The target was ribonuclease VapC: MNKFVLDASVVLAFLNREPGFETIAALLEEAAISAVNVAEAATKLADKGANRIQETIRELKLEIMDFDEHLAYRAAALRRATRKTGLSLGDRACLATAQKLGVPAVTADRKWAQLRLDVEIQVVR

The starting antibody Fv, numbered sequentially along each chain, was: VH: QVQLQESGPGLVKPSQTLSLTCSFSGFSLSTSYVRVGWIRQPSGKGLEWLAHISFRWPDLYNPSLKSRLTISKDTSKNQVSLKITSVTAADTAVYFCARRSGPGLTFNSWGQGTLVTVSS VL: DIQMTQSTSSLSASVGDRVTITCRASQSVYGNLNWYQQKPGKAVKLLIYWNNKLQSGVPSRFSGSGSGTDYTLTISSLQQEDFATYFCQQDLYLPYTFGQGTKLEIK

Computed backbone of the complex, before any changes:
């Protein structure tokens, strides 16, 4: 079973080999990701001119979770509690997916530490 | 096997502070993904969510009652406590503790409840 | 706060009957609705979460359905152990709120 849901910032931090990426490597083995966050990560790789984007992401071996209508409205409901922190739709898709699985959401964005939500958030560095 | 059990004073006088303890086994708060919370049921009425707490997550409270509620934990003893200040007859209820965990983050394990009566 | 209304407080039925219990939210909860069973002197039990997802260990005769503001719990063939009080609960918006309950009694 997956123990974590990652946002796009964690995936990109790992792929860019940012300091502490070895800690992220351990998380990948037990992690899921929303398809919305896959789209975000893939878009940023494409913007940088990367080749073989799909293969790069698939090599992470994450469980990719569909983003269905139920999760869409759950993500919409998160807007009120997250608006001042500036979380995107992709961020709220990550949080909604973590609520569905009952596991922590993991991010590289320190702003998430301020959130008072019914889902555990872990910030990596 | 997950088990939760409430303990409380049974009888409390108006204006006093009501203190409740939930003792649980089969899981620990130090395991991430779990919360323990309190729900109450006045006689013949519906259920009312009060608060829940986790290992390192912020406590959450029902906004209508937040000024009178304090939830706390003792992780090493597998205990969660609730205090309700300035009680009135409206606080007479069966009090349940419950674990929030798993898919959907539901209240999926409950204690059997403890009755608290507020009476002079 | 989201008010959850179970318009029927008590319902009589016989073993083997198909039973439907209804729940209405004061605004849409988009399928974020759970069903619980309560028996006197026993721990409350989760039956259904997120509208139609069956909790592990719950018999398949229980099912949930609905959308928007209107939801139902169905027991397809009532058993002796199913006589209890049933509560709906929304978990989309804080505070989490419950219906008043529907007591299912032996006819």
């Amino acid at each position: 079973m997956n123990k974590f849901v990652l946002d796009a910032s964690v995936v990109l931090a790992f792929l860019n080999r940012e300091p502490g990426f070895e800690t992220i490597a351990a998380l990948l083995e037990e992690a899921a990701i929303s398809a919305v966050n896959v789209a975000e990560a893939a878009t940023k790789l494409a913007d940088k001119g990367a080749n073989r984007i799909q293969e790069t992401i698939r090599e992470l071996k994450l469980e990719i979770m569909d983003f269905d209508e139920h999760l869409a409205y759950r993500a919409a409901a998160l807007r009120r509690a997250t608006r001042k922190t500036g979380l995107s739709l992709g961020d709220r898709a990550c949080l909604a997916t973590a609520q569905k699985l009952g596991v922590p959401a993991v991010t590289a964005d320190r702003k998430w530490a301020q959130l008072r939500l019914d889902v555990e958030i872990q910030v990596v560095r | 096997q997950v088990q939760l059990q409430e303990s409380g004073p049974g009888l409390v006088k108006p204006s006093q502070t009501l203190s409740l303890t939930c003792s649980f086994s089969g899981f620990s708060l130090s395991t991430s993904y779990v919360r323990v919370g309190w729900i109450r049921q006045p006689s013949g009425k519906g259920l009312e969510w009060l608060a829940h707490i986790s290992f390192r997550w912020p406590d959450l409270y029902n906004p209508s009652l937040k000024s009178r509620l304090t939830i706390s934990k003792d992780t090493s003893k597998n205990q969660v406590s609730l205090k309700i200040t300035s009680v009135t007859a409206a606080d007479t209820a069966v009090y349940f503790c419950a674990r929030r965990s798993g898919p959907g983050l539901t209240f999926n394990s409950w204690g059997q409840g403890t009755l608290v009566t507020v009476s002079s | 706060d989201i008010q959850m209304t179970q318009s029927t407080s008590s319902l009589s039925a016989s073993v083997g009957d198909r039973v439907t219990i209804t729940c209405r939210a004061s605004q849409s909860v988009y399928g974020n609705l759970n069903w619980y069973q309560q028996k006197p002197g026993k721990a409350v039990k989760l039956l259904i979460y997120w509208n139609n997802k069956l909790q592990s260990g719950v018999p398949s005769r229980f099912s949930g359905s609905g959308s928007g503001t209107d939801y139902t719990l169905t027991i397809s063939s009532l058993q002796q152990e199913d006589f209890a009080t049933y509560f709906c609960q929304q978990d989309l918006y804080l505070p989490y709120t419950f219906g008043q309950g529907t007591k299912l009694e032996i006819k």

All structures and outcomes described here were predicted computationally, and none was tested by experiment.

## Design 1

The first design was heavy-chain P58->H + R100->P. P58, in CDR-H2, had rested against target R116, while R100, in CDR-H3, had formed a salt bridge with target D118. The pair was expected to improve binding, and it became the parent, the best design so far and the basis for further substitutions.

H58 still lay against target R116 and now hydrogen-bonded to it and to the A113 backbone. Neighboring heavy-chain W57 gained contact with target A113 and a hydrogen bond to the L117 backbone. P100 made no steady contact, and heavy-chain L105 and light-chain W50 lost some packing. A closer CDR-H2 fit may have outweighed these losses, but neither substitution could be credited alone.

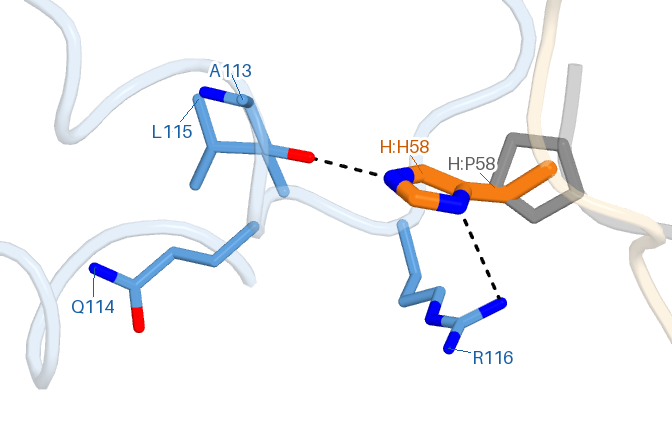
Heavy-chain P58->H is shown with the old side chain gray, the new one orange, and target A113 to R116 blue. Each close-up shows one of several predicted models, with close polar atoms joined by dashes; the text counts only contacts that most of the models share.

## Design 2

Light-chain N32->L + Y96->F changed residues that had hydrogen-bonded to target R74 and D118, respectively. Compared with the parent, predicted binding came out far worse.

No reliable pose emerged. Neither new side chain can hydrogen-bond, so charged target groups may have been left without partners, although the individual effects could not be separated.

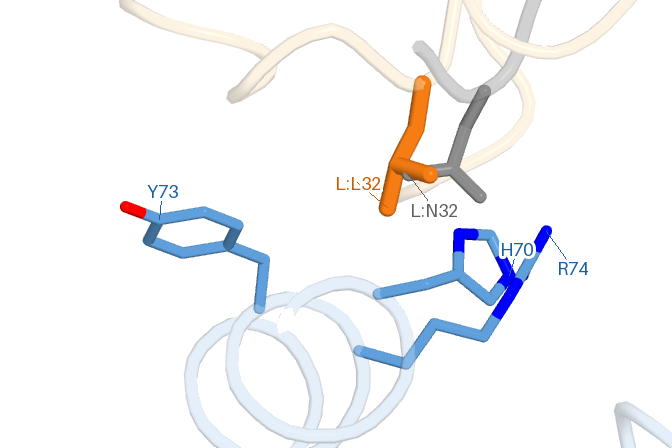
Light-chain N32->L is shown with target H70, Y73 and R74.

## Design 3

Heavy-chain R35->L replaced a CDR-H1 arginine that had lain against target D118 in a salt bridge. With this substitution, modelled binding appeared greatly diminished.

The antibody could not be placed with confidence. Leucine offers neither charge nor a hydrogen-bond donor on its side chain, which probably made it a poor neighbor for the aspartate.

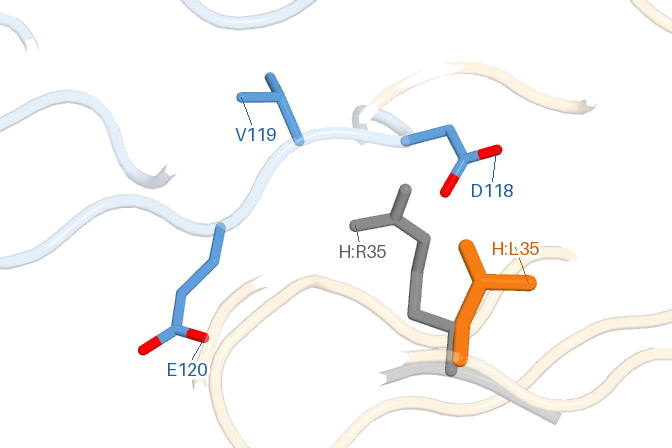
Heavy-chain R35->L is laid onto the parent's pose beside target D118, V119 and E120.

## Design 4

Heavy-chain H58->S replaced the histidine that had leaned on target R116 and hydrogen-bonded to it and the A113 backbone. I read the prediction as a loss for binding.

S58 still touched target R116 but made neither bond, and heavy-chain R35 lost its packing against target D118. Serine may simply have been too small to fill the space.

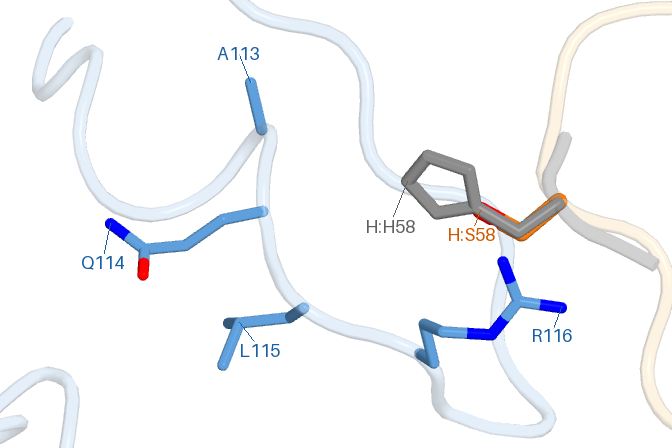
Heavy-chain H58->S is shown with target A113 to R116.

## Design 5

Heavy-chain W57->V + L60->V altered CDR-H2. W57 had covered target A113, V119, E120 and I121 and hydrogen-bonded to the L117 and V119 backbones, while L60 had lain along target R116 to D118. The variant was predicted to bind far less avidly than the parent.

Its placement was too uncertain to read contacts from. Valine probably could not span the surface that tryptophan had covered, though shortening L60 may also have contributed.

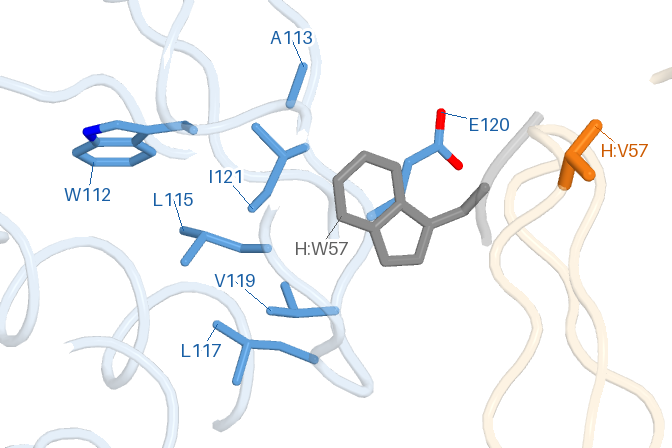
Heavy-chain W57->V is laid onto the parent's pose near target A113, L117 and V119 to I121.

## Design 6

Next came light-chain W50->D + L92->Q. W50, in CDR-L2, had contacted target H70 and K100, and L92, in CDR-L3, had contacted target R74 and A77. The pair was expected to weaken binding.

D50 only grazed target H70 and R74. Q92 stayed against target A77 and hydrogen-bonded to the Y73 backbone, while heavy-chain L105 picked up contact with target R74. The new polar groups apparently did not make up for the packing lost against these helices.

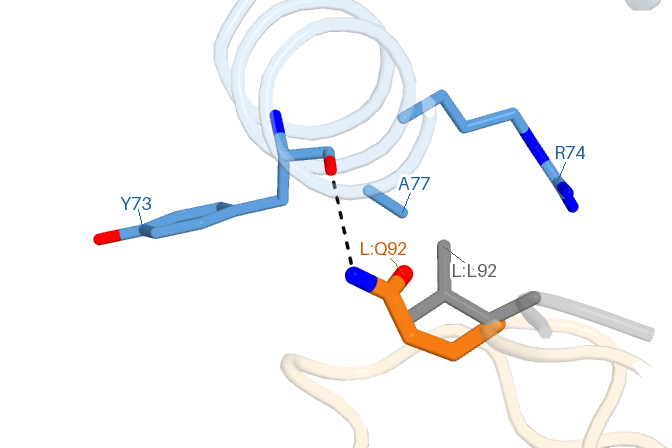
Light-chain L92->Q is shown with target Y73, R74 and A77.

## Design 7

Heavy-chain P103->E changed a CDR-H3 proline that had only brushed target K100. Set against the parent, computed binding was about equivalent, and the parent was retained.

E103 likewise skimmed the lysine without forming a salt bridge. An opposite charge nearby probably adds little unless it is held in place.

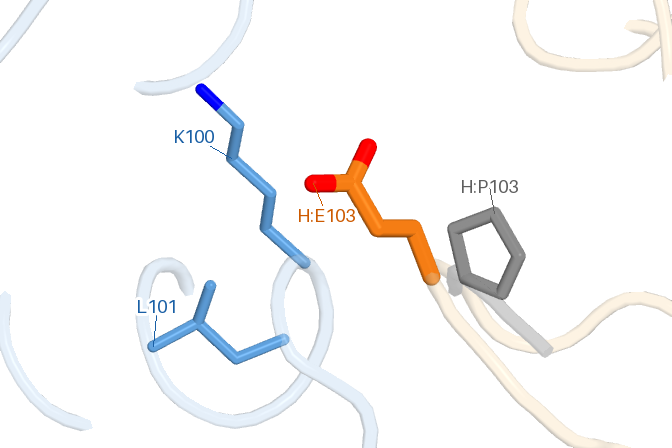
Heavy-chain P103->E is shown with target K100 and L101.

## Design 8

Light-chain L92->I exchanged the leucine against target R74 and A77 for its isomer. With isoleucine present, predicted binding appeared unaffected, and the substitution was not kept.

I92 touched the same residues, suggesting that this helical patch accepted either branching of a medium-sized hydrophobic side chain.

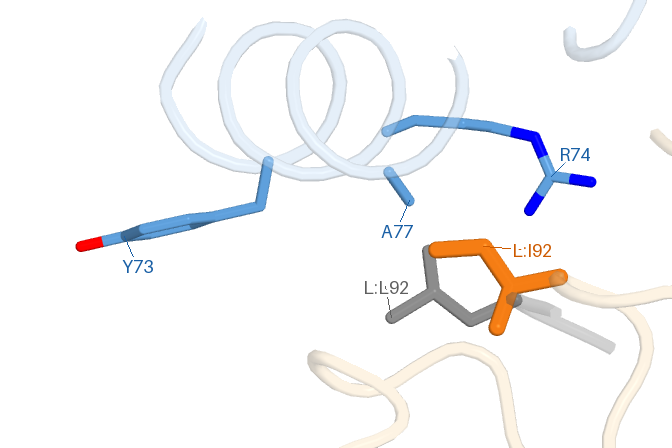
Light-chain L92->I is shown with target Y73, R74 and A77.

## Design 9

This design was heavy-chain S32->K + L60->T. S32, in CDR-H1, had made glancing contact with target P104, E120 and Q122, while L60 had rested along target R116 to D118. I took the computed result as a loss for binding.

K32 found no steady partner, T60 scarcely reached target D118, and heavy-chain R35 lost its packing against that aspartate. As in design 5, a shorter residue at heavy-chain 60 was a plausible cause, but it was never tested alone.

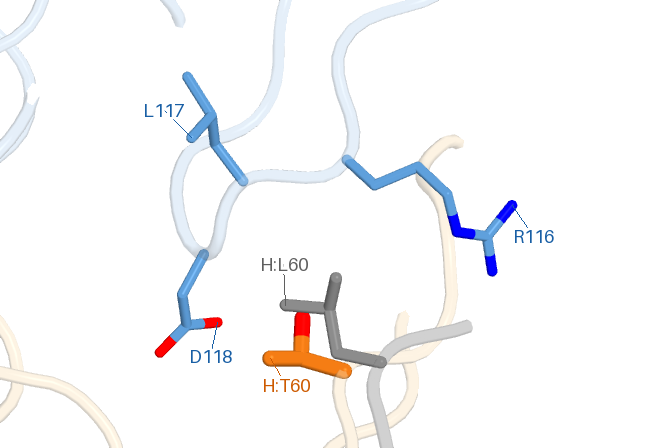
Heavy-chain L60->T is shown with target R116, L117 and D118.

## Design 10

Light-chain D91->T replaced a CDR-L3 aspartate that had held target R74 through a salt bridge and a backbone hydrogen bond. The variant was predicted to bind about as well as the parent, which stayed in place.

T91 kept the backbone bond and traded the salt bridge for a hydrogen bond, while heavy-chain G104 lost its bond to target K100. A neutral polar partner for the arginine seemed sufficient here.

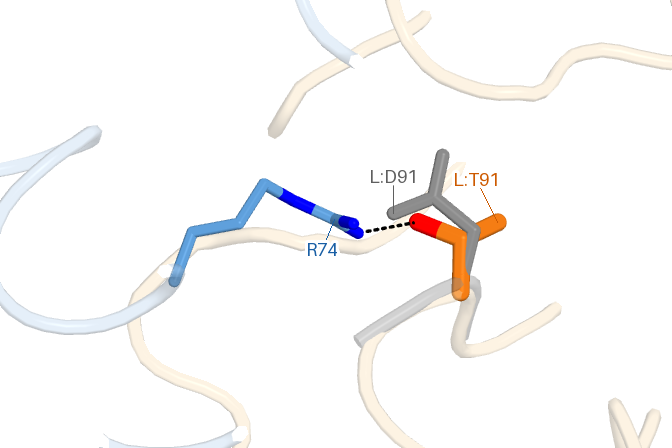
Light-chain D91->T is shown with target R74.

## Design 11

Heavy-chain H58->I returned to the histidine that had hydrogen-bonded to target R116 and the A113 backbone. It was expected to leave binding essentially as it was, and histidine was retained.

I58 sat against target R116 without those bonds. Serine had also lacked them and fared worse, so the likely difference was bulk: isoleucine's larger nonpolar surface may have compensated.

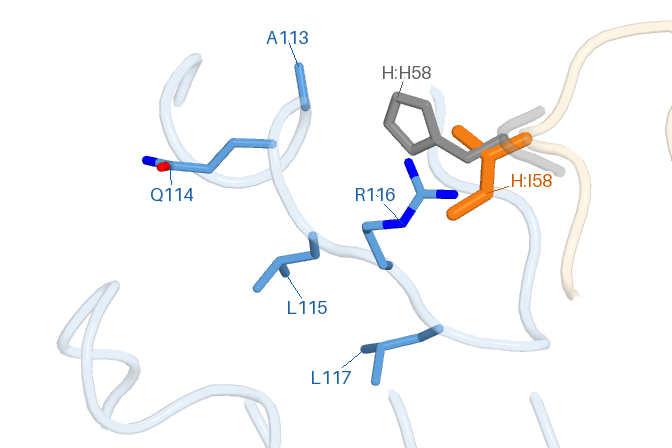
Heavy-chain H58->I is shown with target A113 to L117.

## Design 12

Light-chain Y96->K replaced the CDR-L3 tyrosine that had touched and hydrogen-bonded to target D118. Relative to the parent, predicted binding came out better, and this design became the new parent.

K96 lay against target D118 and formed a salt bridge. Heavy-chain R35 gave up its own bridge and bonded to the target L117 backbone, and heavy-chain H52 lost its bond to target D118. Heavy-chain L105 gained contact with target G102 and V119, while heavy-chain W57 lost its packing against the latter. Lysine's flexible, charged side chain probably suited the aspartate better than a neutral hydroxyl did.

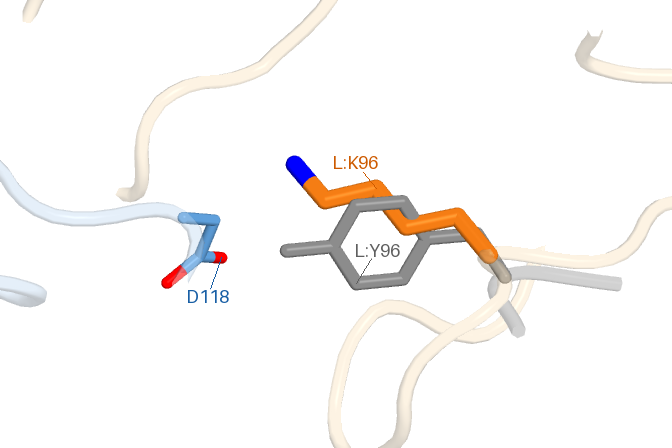
Light-chain Y96->K is shown with target D118.

## Design 13

Light-chain N32->S changed a CDR-L1 asparagine that, in the current parent, had hydrogen-bonded to target H70 and R74 and pressed against R74. With serine present, modelled binding appeared enhanced, and the substitution was carried forward.

S32 kept the hydrogen bonds without the packing. The light-chain Y30 backbone gained a bond to target H70, and light-chain W50 regained contact with target R74 and Q99. A smaller residue that remained polar may have let its neighbors settle closer.

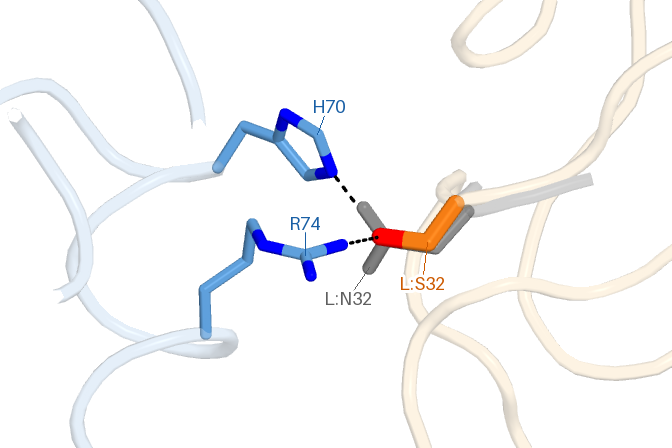
Light-chain N32->S is shown with target H70 and R74.

## Design 14

Heavy-chain P103->N + light-chain L92->H changed a proline at the fringe of target Q99 to G102 and the leucine against target R74 and A77. The variant was predicted to bind much less avidly than the parent.

No trustworthy pose was available to explain why. Since heavy-chain 103 had tolerated glutamate, the polar ring at light-chain 92 seemed the likelier cause, but this remained unproven.

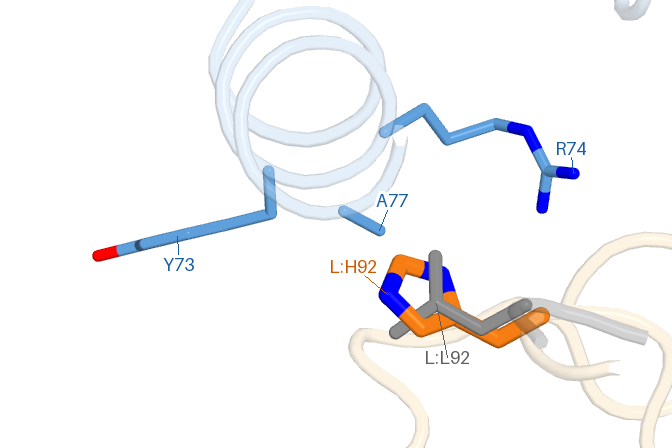
Light-chain L92->H is shown with target Y73, R74 and A77.

## Design 15

Heavy-chain G104->T replaced a CDR-H3 glycine whose backbone had hydrogen-bonded to the backbones of target Q99 and K100. To my eye, the prediction was a loss for binding.

T104 kept only the bond to target Q99. Light-chain Y30 and S32 lost their bonds to target H70, and light-chain W50 lost contact with target R74. Threonine's branched side chain probably crowded or reshaped the loop, disturbing the adjacent light chain.

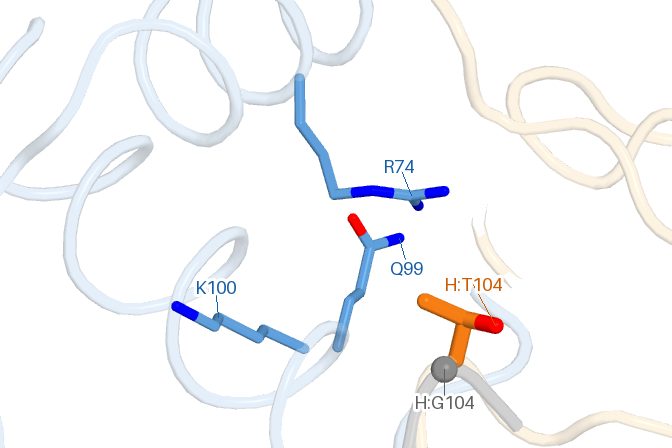
Heavy-chain G104->T is shown with target R74, Q99 and K100.

## What the predictions favored

Design 13 was the best overall, with a confidently modelled interface and far better predicted binding than the start. It carried heavy-chain P58->H + R100->P and light-chain N32->S + Y96->K.

Its sequence was: VH: QVQLQESGPGLVKPSQTLSLTCSFSGFSLSTSYVRVGWIRQPSGKGLEWLAHISFRWHDLYNPSLKSRLTISKDTSKNQVSLKITSVTAADTAVYFCARPSGPGLTFNSWGQGTLVTVSS VL: DIQMTQSTSSLSASVGDRVTITCRASQSVYGSLNWYQQKPGKAVKLLIYWNNKLQSGVPSRFSGSGSGTDYTLTISSLQQEDFATYFCQQDLYLPKTFGQGTKLEIK

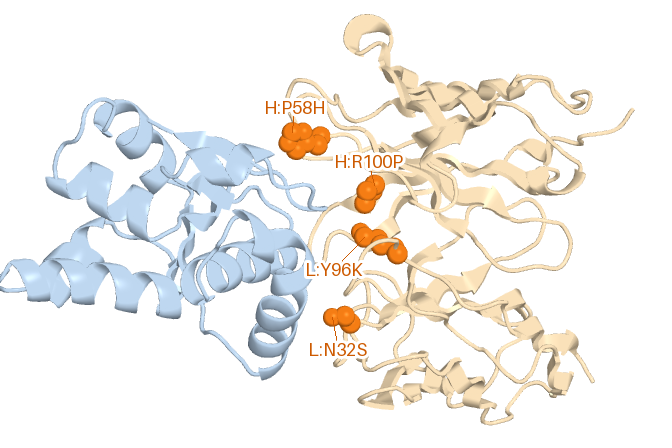
The final complex is shown with the target pale blue, the antibody pale orange, and the substituted side chains as orange spheres.

The predictions favored positive side chains at heavy-chain 35 and light-chain 96, around target D118. Along the surrounding loop they favored bulk: histidine or isoleucine at heavy-chain 58 and, judging from paired substitutions, tryptophan at 57 and leucine at 60.

Against the target helix bearing H70, R74 and A77, they favored a small polar residue at light-chain 32, aspartate or threonine at 91, leucine or isoleucine at 92, and probably tryptophan at 50. Glycine at heavy-chain 104 suited the close backbone approach to target Q99 and K100.

They argued against giving target D118 or R74 nonpolar residues in place of polar partners, shrinking the CDR-H2 side chains that covered the loop, or adding a branched side chain at heavy-chain 104.